# Fitting a nanobody to a glutaredoxin-like protein

How do you grip a surface that offers exposed strand backbone in one place, an aromatic ring in another, and lysines nearby? Backbone needs well-aligned hydrogen bonds, a ring favors nonpolar company, and charges are costly to take out of water. That was the problem posed by this site on a glutaredoxin-like protein from the pigeon, Columba livia.

Here is the target: MVLCFLSRTLQLGRYSCSPLGRHLCSTSTNKPVLTLFTKKPCPLCDEAMEVLEPYKKRFVLQEVDITLPENSAWYDKYKYDIPVFHLNGKFLMKHQVDIQKFEDQLMKLELQDDGNQ

Here is the starting nanobody: QVQLQESGGGLVQAGGSLRLSCAASGSSSKFFSMGWYRQAPGKQREFVAISINNPEVLAGSVKGRFTISRDNAKNTVYLQMNSLEPEDTAVYYCNVNDVDGEYWGQGTQVTVSA

Co-folded model of the target and the binder:
């Protein structure tokens, strides 16, 4: 079964891309986006993602390979710090997953969206 | 020395629309994220929307009514607010991040009258 128009990881959220003469490749979601700054290979990144596996349905994963030429500014900033995580574009944690911090930030965003309690 | 110039706020009746803009200058690198937070009187600042150049993330309370877009050539982020409700009344703050740090605008007032 084809779950997505694009050849991307099977993350929750909607993906659409308009290939004809436009660079309008946009998605929108109300789940937080967790950005992992990584490289290949990165055993510490793999270990961090194992810790986050129970939470995978509560966020959309975005990976940024800092070794790619377009990411050279991130390479300069994070090359000694990976894995580095941003949540909704803001730095969250590095080296190891801080589960309490991660859960607190997820719950804060989720409670804001669900004001019916 | 990043500087943010917000515009587009004002007074509007319920059901109306506004478009906020935030133009950023002074960065030597591209912005990773650009977005909007808001703070109503007596409440804590809350997330509205952010663009990470695909995907865009919107708070559940504004999804379907608000959209976010950006023009990377102008370092400008936009918040299109449709079907405005009195509960949307707040000071709206631009938030941007580049590789060097996080930056906030001074805020623009949006007032939605019944």

Every structure and outcome I describe was computed, and none was measured. Numbering runs sequentially along each chain, without an antibody scheme.

At the start, the binder's CDR2 loop ran along target Cys25 to Thr29. Binder Phe32 and Val99 met target Trp74, while the framework reached target Lys90, Leu109 and Gln112. Each step edited the binder and was compared with the best so far, the working design.

## Asn54→Thr/Val57→Glu/Val99→Asn

The binder with these edits was predicted to bind far less avidly than the working design. In CDR2, Asn54 had hydrogen-bonded to target Cys25 and Thr27, and Val57 had touched target Val33. In CDR3, Val99 had rested on target Ala73, Trp74 and Lys77. No reliable complex emerged, and I couldn't single out a cause.

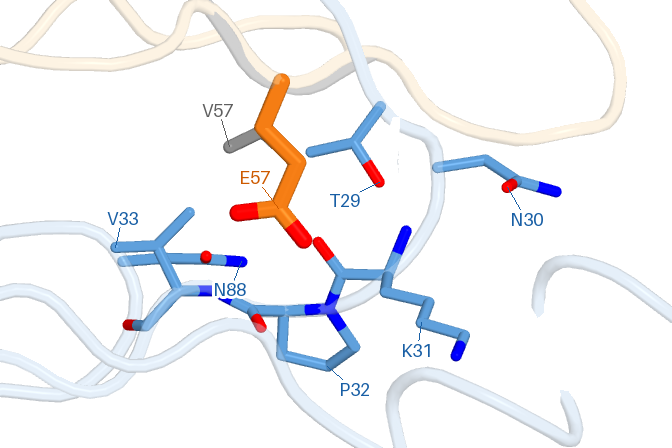
Val57→Glu is laid onto the earlier pose near target Val33 and Asn88, with the old side chain gray, the new one orange and target residues blue. Throughout, dashed lines are the polar contacts of just the one model drawn; only those that persist from model to model count as bonds in the text.

## Ile50→Asp

With Ile50→Asp, predicted binding suffered badly. This CDR2 isoleucine had lain against target Asn88, and the variant found no dependable placement. Perhaps the spot was too sheltered for a carboxylate.

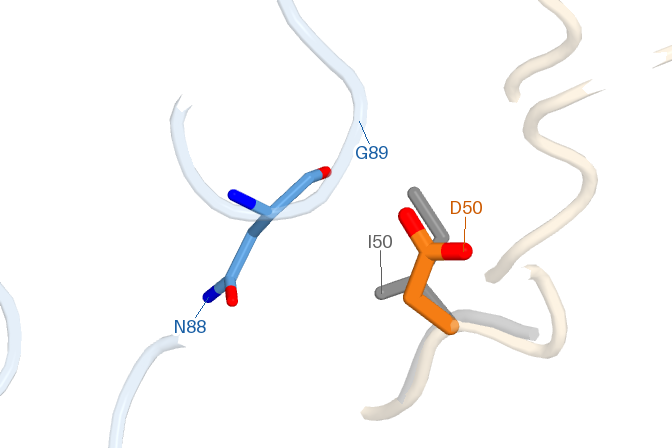
Ile50→Asp is overlaid on the earlier pose beside target Asn88 and Gly89.

## Val99→Lys

The Val99→Lys variant probably bound far worse, the prediction said, and its position on the target became uncertain. A long positive side chain plausibly suited neither the nonpolar Ala73 and Trp74 nor the like charge of target Lys77.

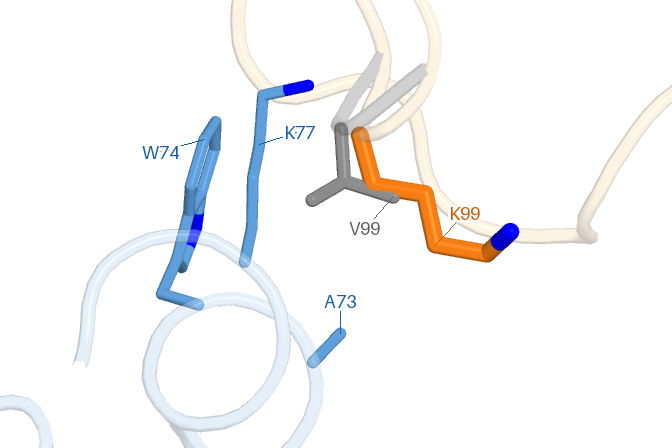
Val99→Lys is overlaid on the earlier pose by target Ala73, Trp74 and Lys77.

## Asp100→Thr

For Asp100→Thr, the model expected binding to rise sharply, and this became the working design. The CDR3 aspartate had only grazed target Lys77, threonine made no lasting contact, and binder Ser33 lost its hydrogen bond to target Gly89. The contacts didn't explain the gain.

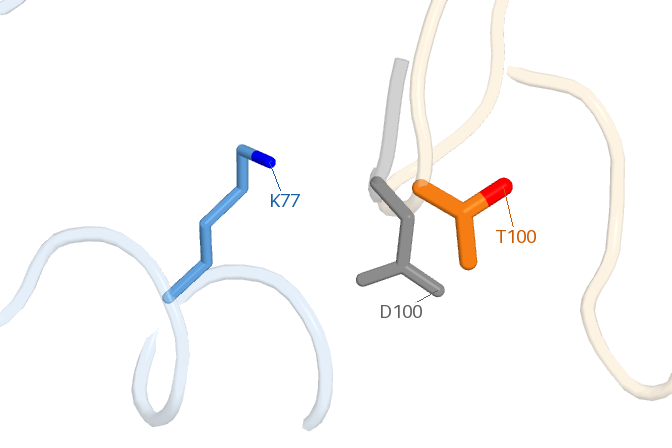
Asp100→Thr is shown near target Lys77.

## Phe32→Leu

Basically, Phe32→Leu pushed predicted binding steeply downward. The CDR1 ring had nestled among target Thr35, Phe37, Trp74, His86 and Gly89. Leucine met Ala73, Trp74 and Lys77 instead, with the binder docked differently. The ring apparently helped hold this design in place.

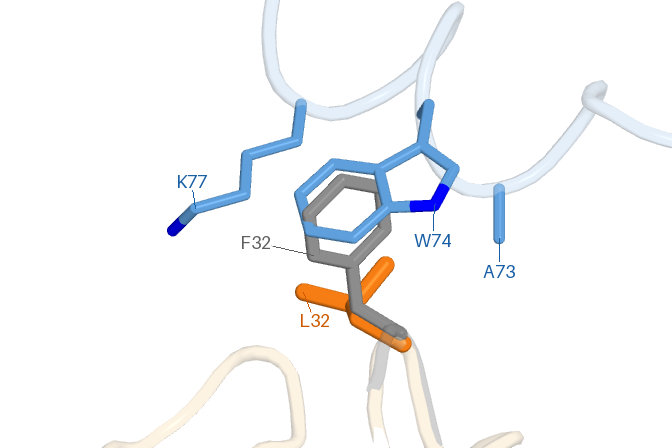
Phe32→Leu appears by target Ala73, Trp74 and Lys77, with the old binder laid onto the new pose.

## Glu102→Pro

The binder with Glu102→Pro was expected to bind much less avidly. This CDR3 glutamate had formed a salt bridge with target Lys90, and no convincing complex remained. Proline both removed the charge and constrained the backbone, and either could have mattered.

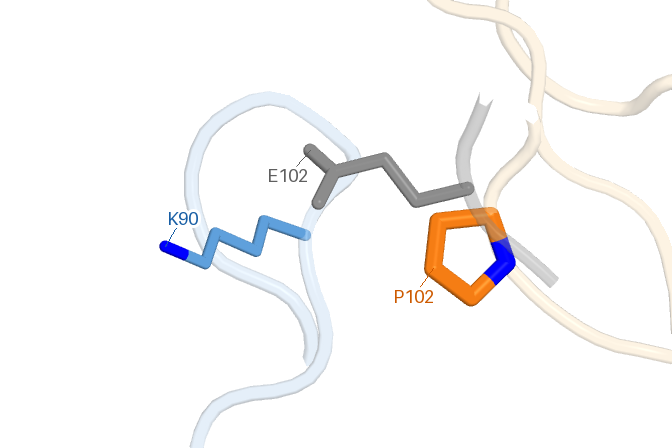
Glu102→Pro is shown beside target Lys90.

## Leu58→Ser/Ala59→Pro/Asn97→His

With these edits, modelled binding suffered. In CDR2, position 58 lost its backbone pairing with target Thr29, and position 59 moved from the fringe of target Gln112 and Asp113 onto Val33. In CDR3, His97 kept target Lys90 and added Gly89. The binder shifted, and the lost pairing may have outweighed the new contacts.

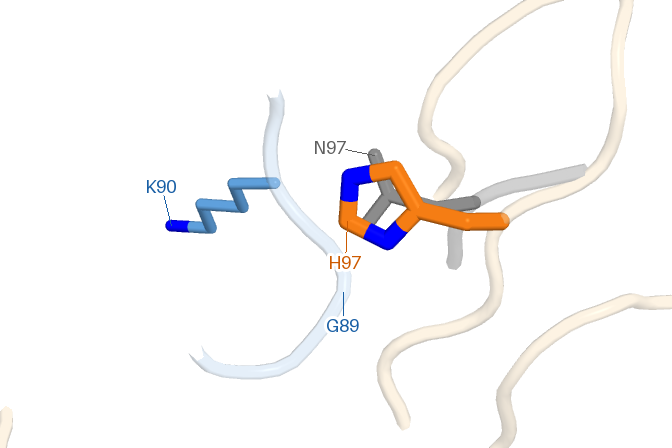
Asn97→His is shown with target Gly89 and Lys90.

## Phe32→Pro/Ser33→Gly/Val99→Ile

This variant probably bound far worse, by the computation. The binder docked differently, with Pro32 on target Ala73 and Trp74, Gly33 brushing Trp74 instead of Asn88 and Gly89, and Ile99 displaced to Asp76. That echoed the earlier loss of the ring, though the edits weren't separable.

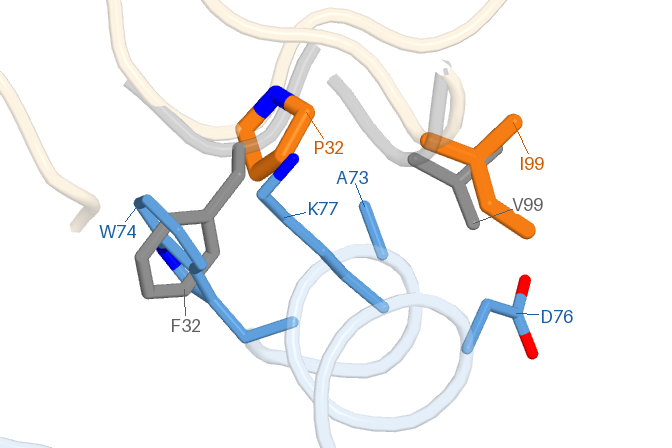
Phe32→Pro/Val99→Ile appears near target Ala73, Trp74, Asp76 and Lys77, with the old binder laid onto the new pose.

## Phe32→Met

For Phe32→Met, the model expected binding to fall sharply. Like leucine, methionine ended up against target Ala73, Trp74 and Lys77 in another binding arrangement. Being nonpolar was apparently not enough in this design.

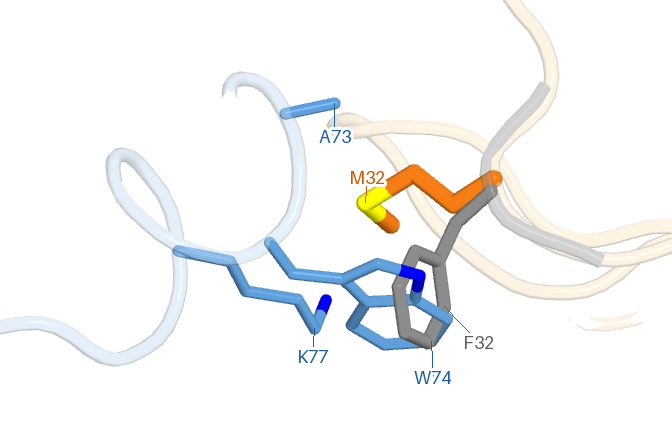
Phe32→Met appears by target Ala73, Trp74 and Lys77, with the old binder laid onto the new pose.

## Ile52→Val/Pro55→Ile/Glu56→Leu

Basically, these CDR2 edits pushed predicted binding strongly upward, giving a new working design. Val52 kept target Asn88, traded Val33 for Gly89, and hydrogen-bonded through its backbone to Gln62. Ile55 added target Gln62 to proline's Val33 contact. Leu56 lay along target Ser26 to Ser28, its backbone pairing with Thr27 as well as Thr29.

Binder Asn54 also paired with Thr27's backbone. I inferred a better-seated loop, with the credit belonging to the set.

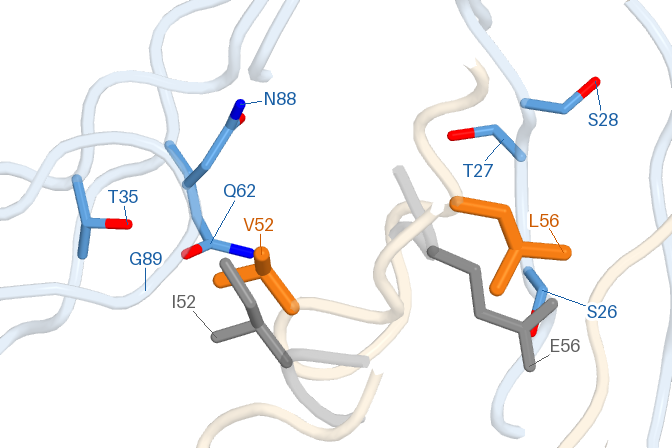
Glu56→Leu/Ile52→Val is shown with target Ser26, Thr27, Ser28, Gln62 and Asn88.

## Val99→Pro

The binder with Val99→Pro was predicted to bind about as avidly as the working design. Proline, also compact and nonpolar, preserved the contacts with target Ala73 and Trp74 and the backbone hydrogen bond to Lys77. Valine stayed.

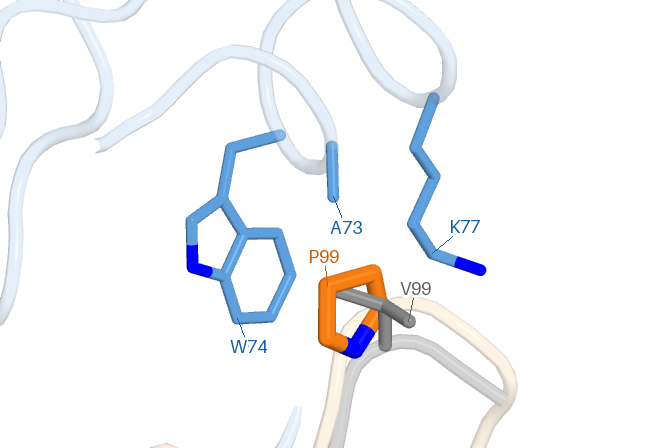
Val99→Pro is shown against target Ala73, Trp74 and Lys77.

## Phe32→Leu

With Phe32→Leu, predicted binding this time improved, and the edit joined the working design. Leucine gave up target Thr35 and Phe37, kept Trp74 and Gly89, and added His86. Binder Asn53 gained a hydrogen bond to target Gln62.

Why the reversal? Perhaps the remodelled CDR2 now held the binder in place, letting a smaller side chain settle in.

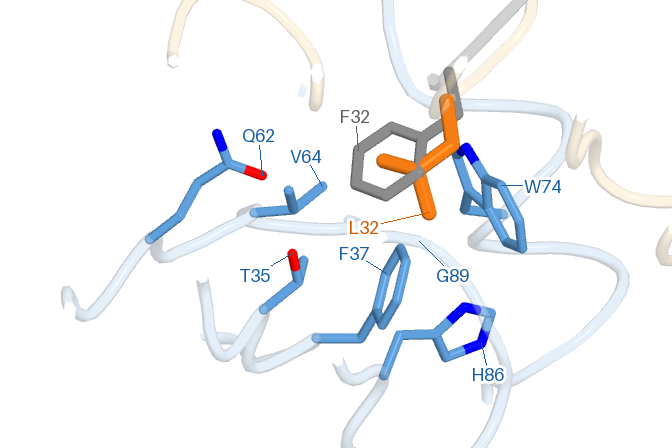
Phe32→Leu is shown among target Thr35, Phe37, Trp74, His86 and Gly89.

## Leu32→Phe/Asn54→Pro/Val99→Pro

This variant probably bound worse, according to the prediction. Phe32 regained target Thr35 and Phe37, and Pro99 still met Ala73 and Trp74. But Pro54, lacking a backbone NH, lost the hydrogen bonds to target Cys25 and Thr27. That loss and the returning ring were both plausible causes.

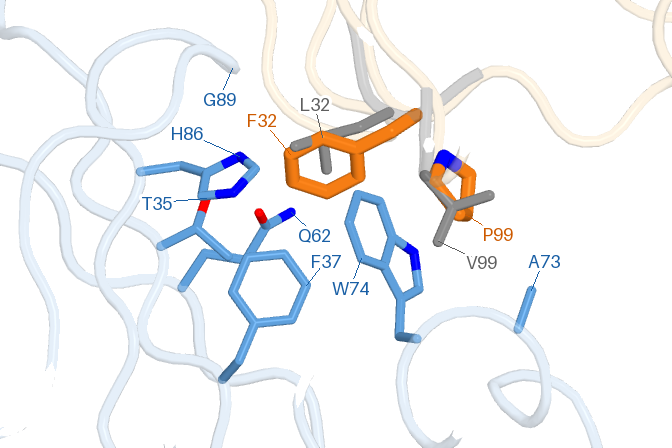
Leu32→Phe/Val99→Pro is shown with target Phe37, Ala73, Trp74 and His86.

## Ile50→Tyr

For Ile50→Tyr, the model expected a large fall in binding. Tyrosine still touched target Asn88, but framework Phe47 lost target Leu109. Together with the aspartate result, this suggested a space suited to a modest aliphatic side chain.

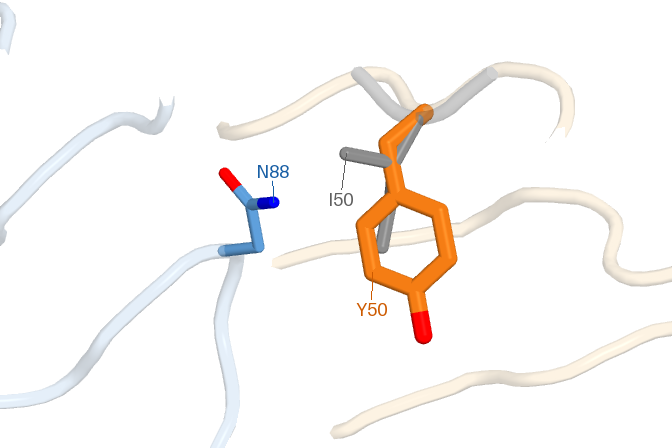
Ile50→Tyr is shown beside target Asn88.

## Leu32→Phe/Ser33→Asn/Val99→Leu

Basically, this trio pushed computed binding far downward. Asn33 gained a hydrogen bond to target Gly89's backbone, and Leu99 kept Ala73 and Trp74. However, Phe32 touched only Trp74, and binder Asn53 lost target Gln62. The larger side chains may have crowded the interface.

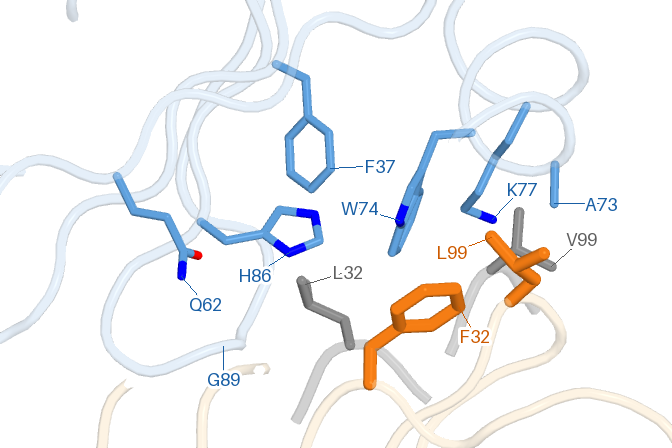
Val99→Leu/Leu32→Phe is shown near target Ala73, Trp74, Lys77 and His86.

## Asn97→Lys

The binder with Asn97→Lys was expected to bind far less avidly. Asparagine had sat against target Gly89, and the variant had no trustworthy placement. Extra length, or repulsion from target Lys90, could have been responsible.

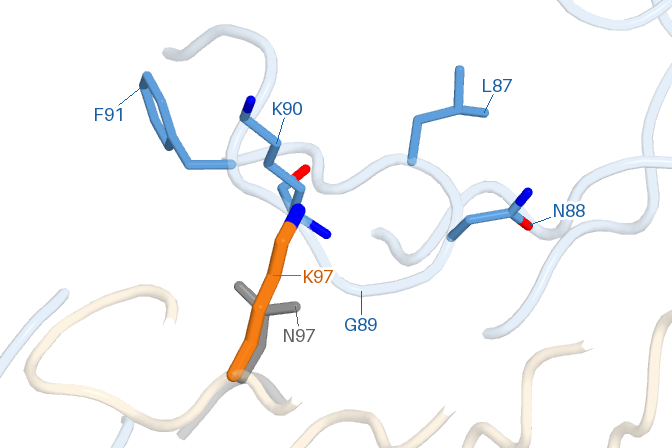
Asn97→Lys is overlaid on the earlier pose near target Gly89 and Lys90.

## Leu32→Arg/Leu56→Asn/Asn97→Met

With these edits, predicted binding suffered severely, and no credible complex formed. They put a charge by target Trp74, a polar group along Ser26 and Ser28, and a longer chain by Gly89. Any of those might have disturbed the fit.

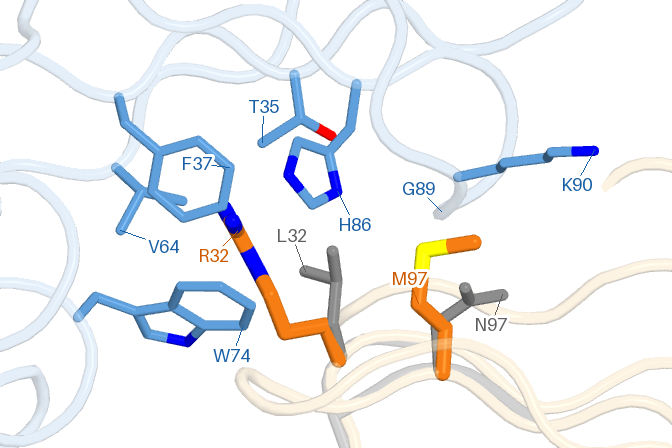
Leu32→Arg/Asn97→Met is overlaid on the earlier pose near target Trp74, His86, Gly89 and Lys90.

## Asn53→Leu/Asn54→Asp/Val99→Pro

This variant probably bound about equally, the model said, so the working design stood. Leu53 touched target Gln62 without a hydrogen bond. Asp54 lost target Cys25 but kept the backbone pairing with Thr27, and Pro99 held Ala73 and Trp74. New binder contacts with target Phe37 and Lys90 may have compensated.

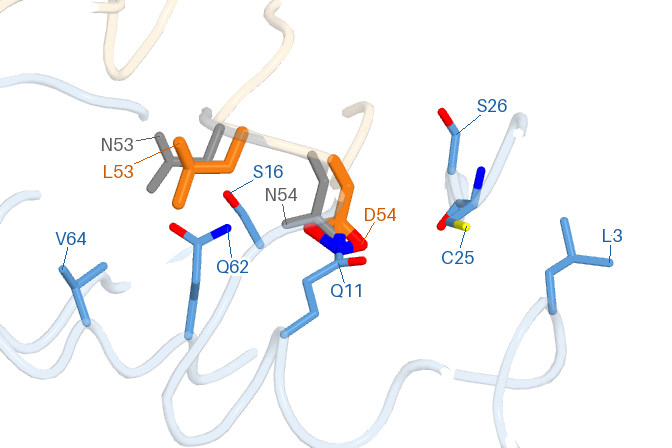
Asn54→Asp/Asn53→Leu is shown near target Cys25, Ser26 and Gln62.

## What this target wants

The best design carried Phe32→Leu/Ile52→Val/Pro55→Ile/Glu56→Leu/Asp100→Thr. It was predicted to bind far better than the start, with a confidently modelled interface.

Here is its sequence: QVQLQESGGGLVQAGGSLRLSCAASGSSSKFLSMGWYRQAPGKQREFVAISVNNILVLAGSVKGRFTISRDNAKNTVYLQMNSLEPEDTAVYYCNVNDVTGEYWGQGTQVTVSA

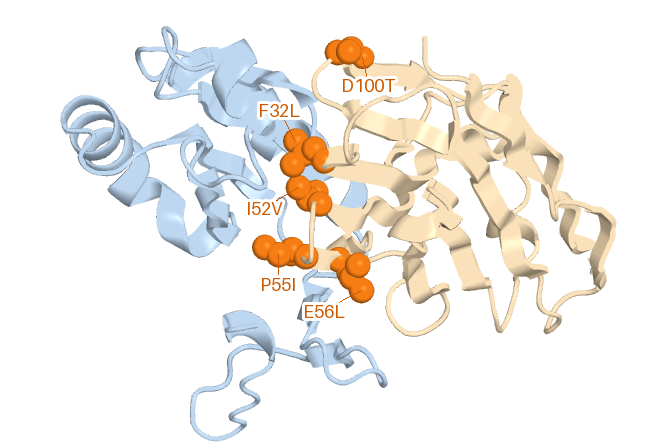
The final complex shows the target in pale blue, the binder in pale orange and the changed side chains as orange spheres.

The predictions favored a CDR2 whose backbone at 54, 56 and 58 paired with target Thr27 and Thr29, supported by aliphatic side chains at 52, 55 and 56. Against target Trp74, they favored valine or proline at binder 99 and a nonpolar residue at 32: phenylalanine before CDR2 changed, leucine afterward.

They also favored isoleucine at binder 50 against target Asn88, glutamate at 102 facing target Lys90, and, for unexplained reasons, threonine over aspartate at 100. Framework Glu46, Phe47 and Gly60 met the target helix at Leu109 to Asp113, but were never varied.

The predictions argued against lysine at binder 97 or 99, aspartate or tyrosine at 50, proline at 102, and combinations that broke the backbone pairing. Above all, they favored judging each side chain in the context of the rest of the binder.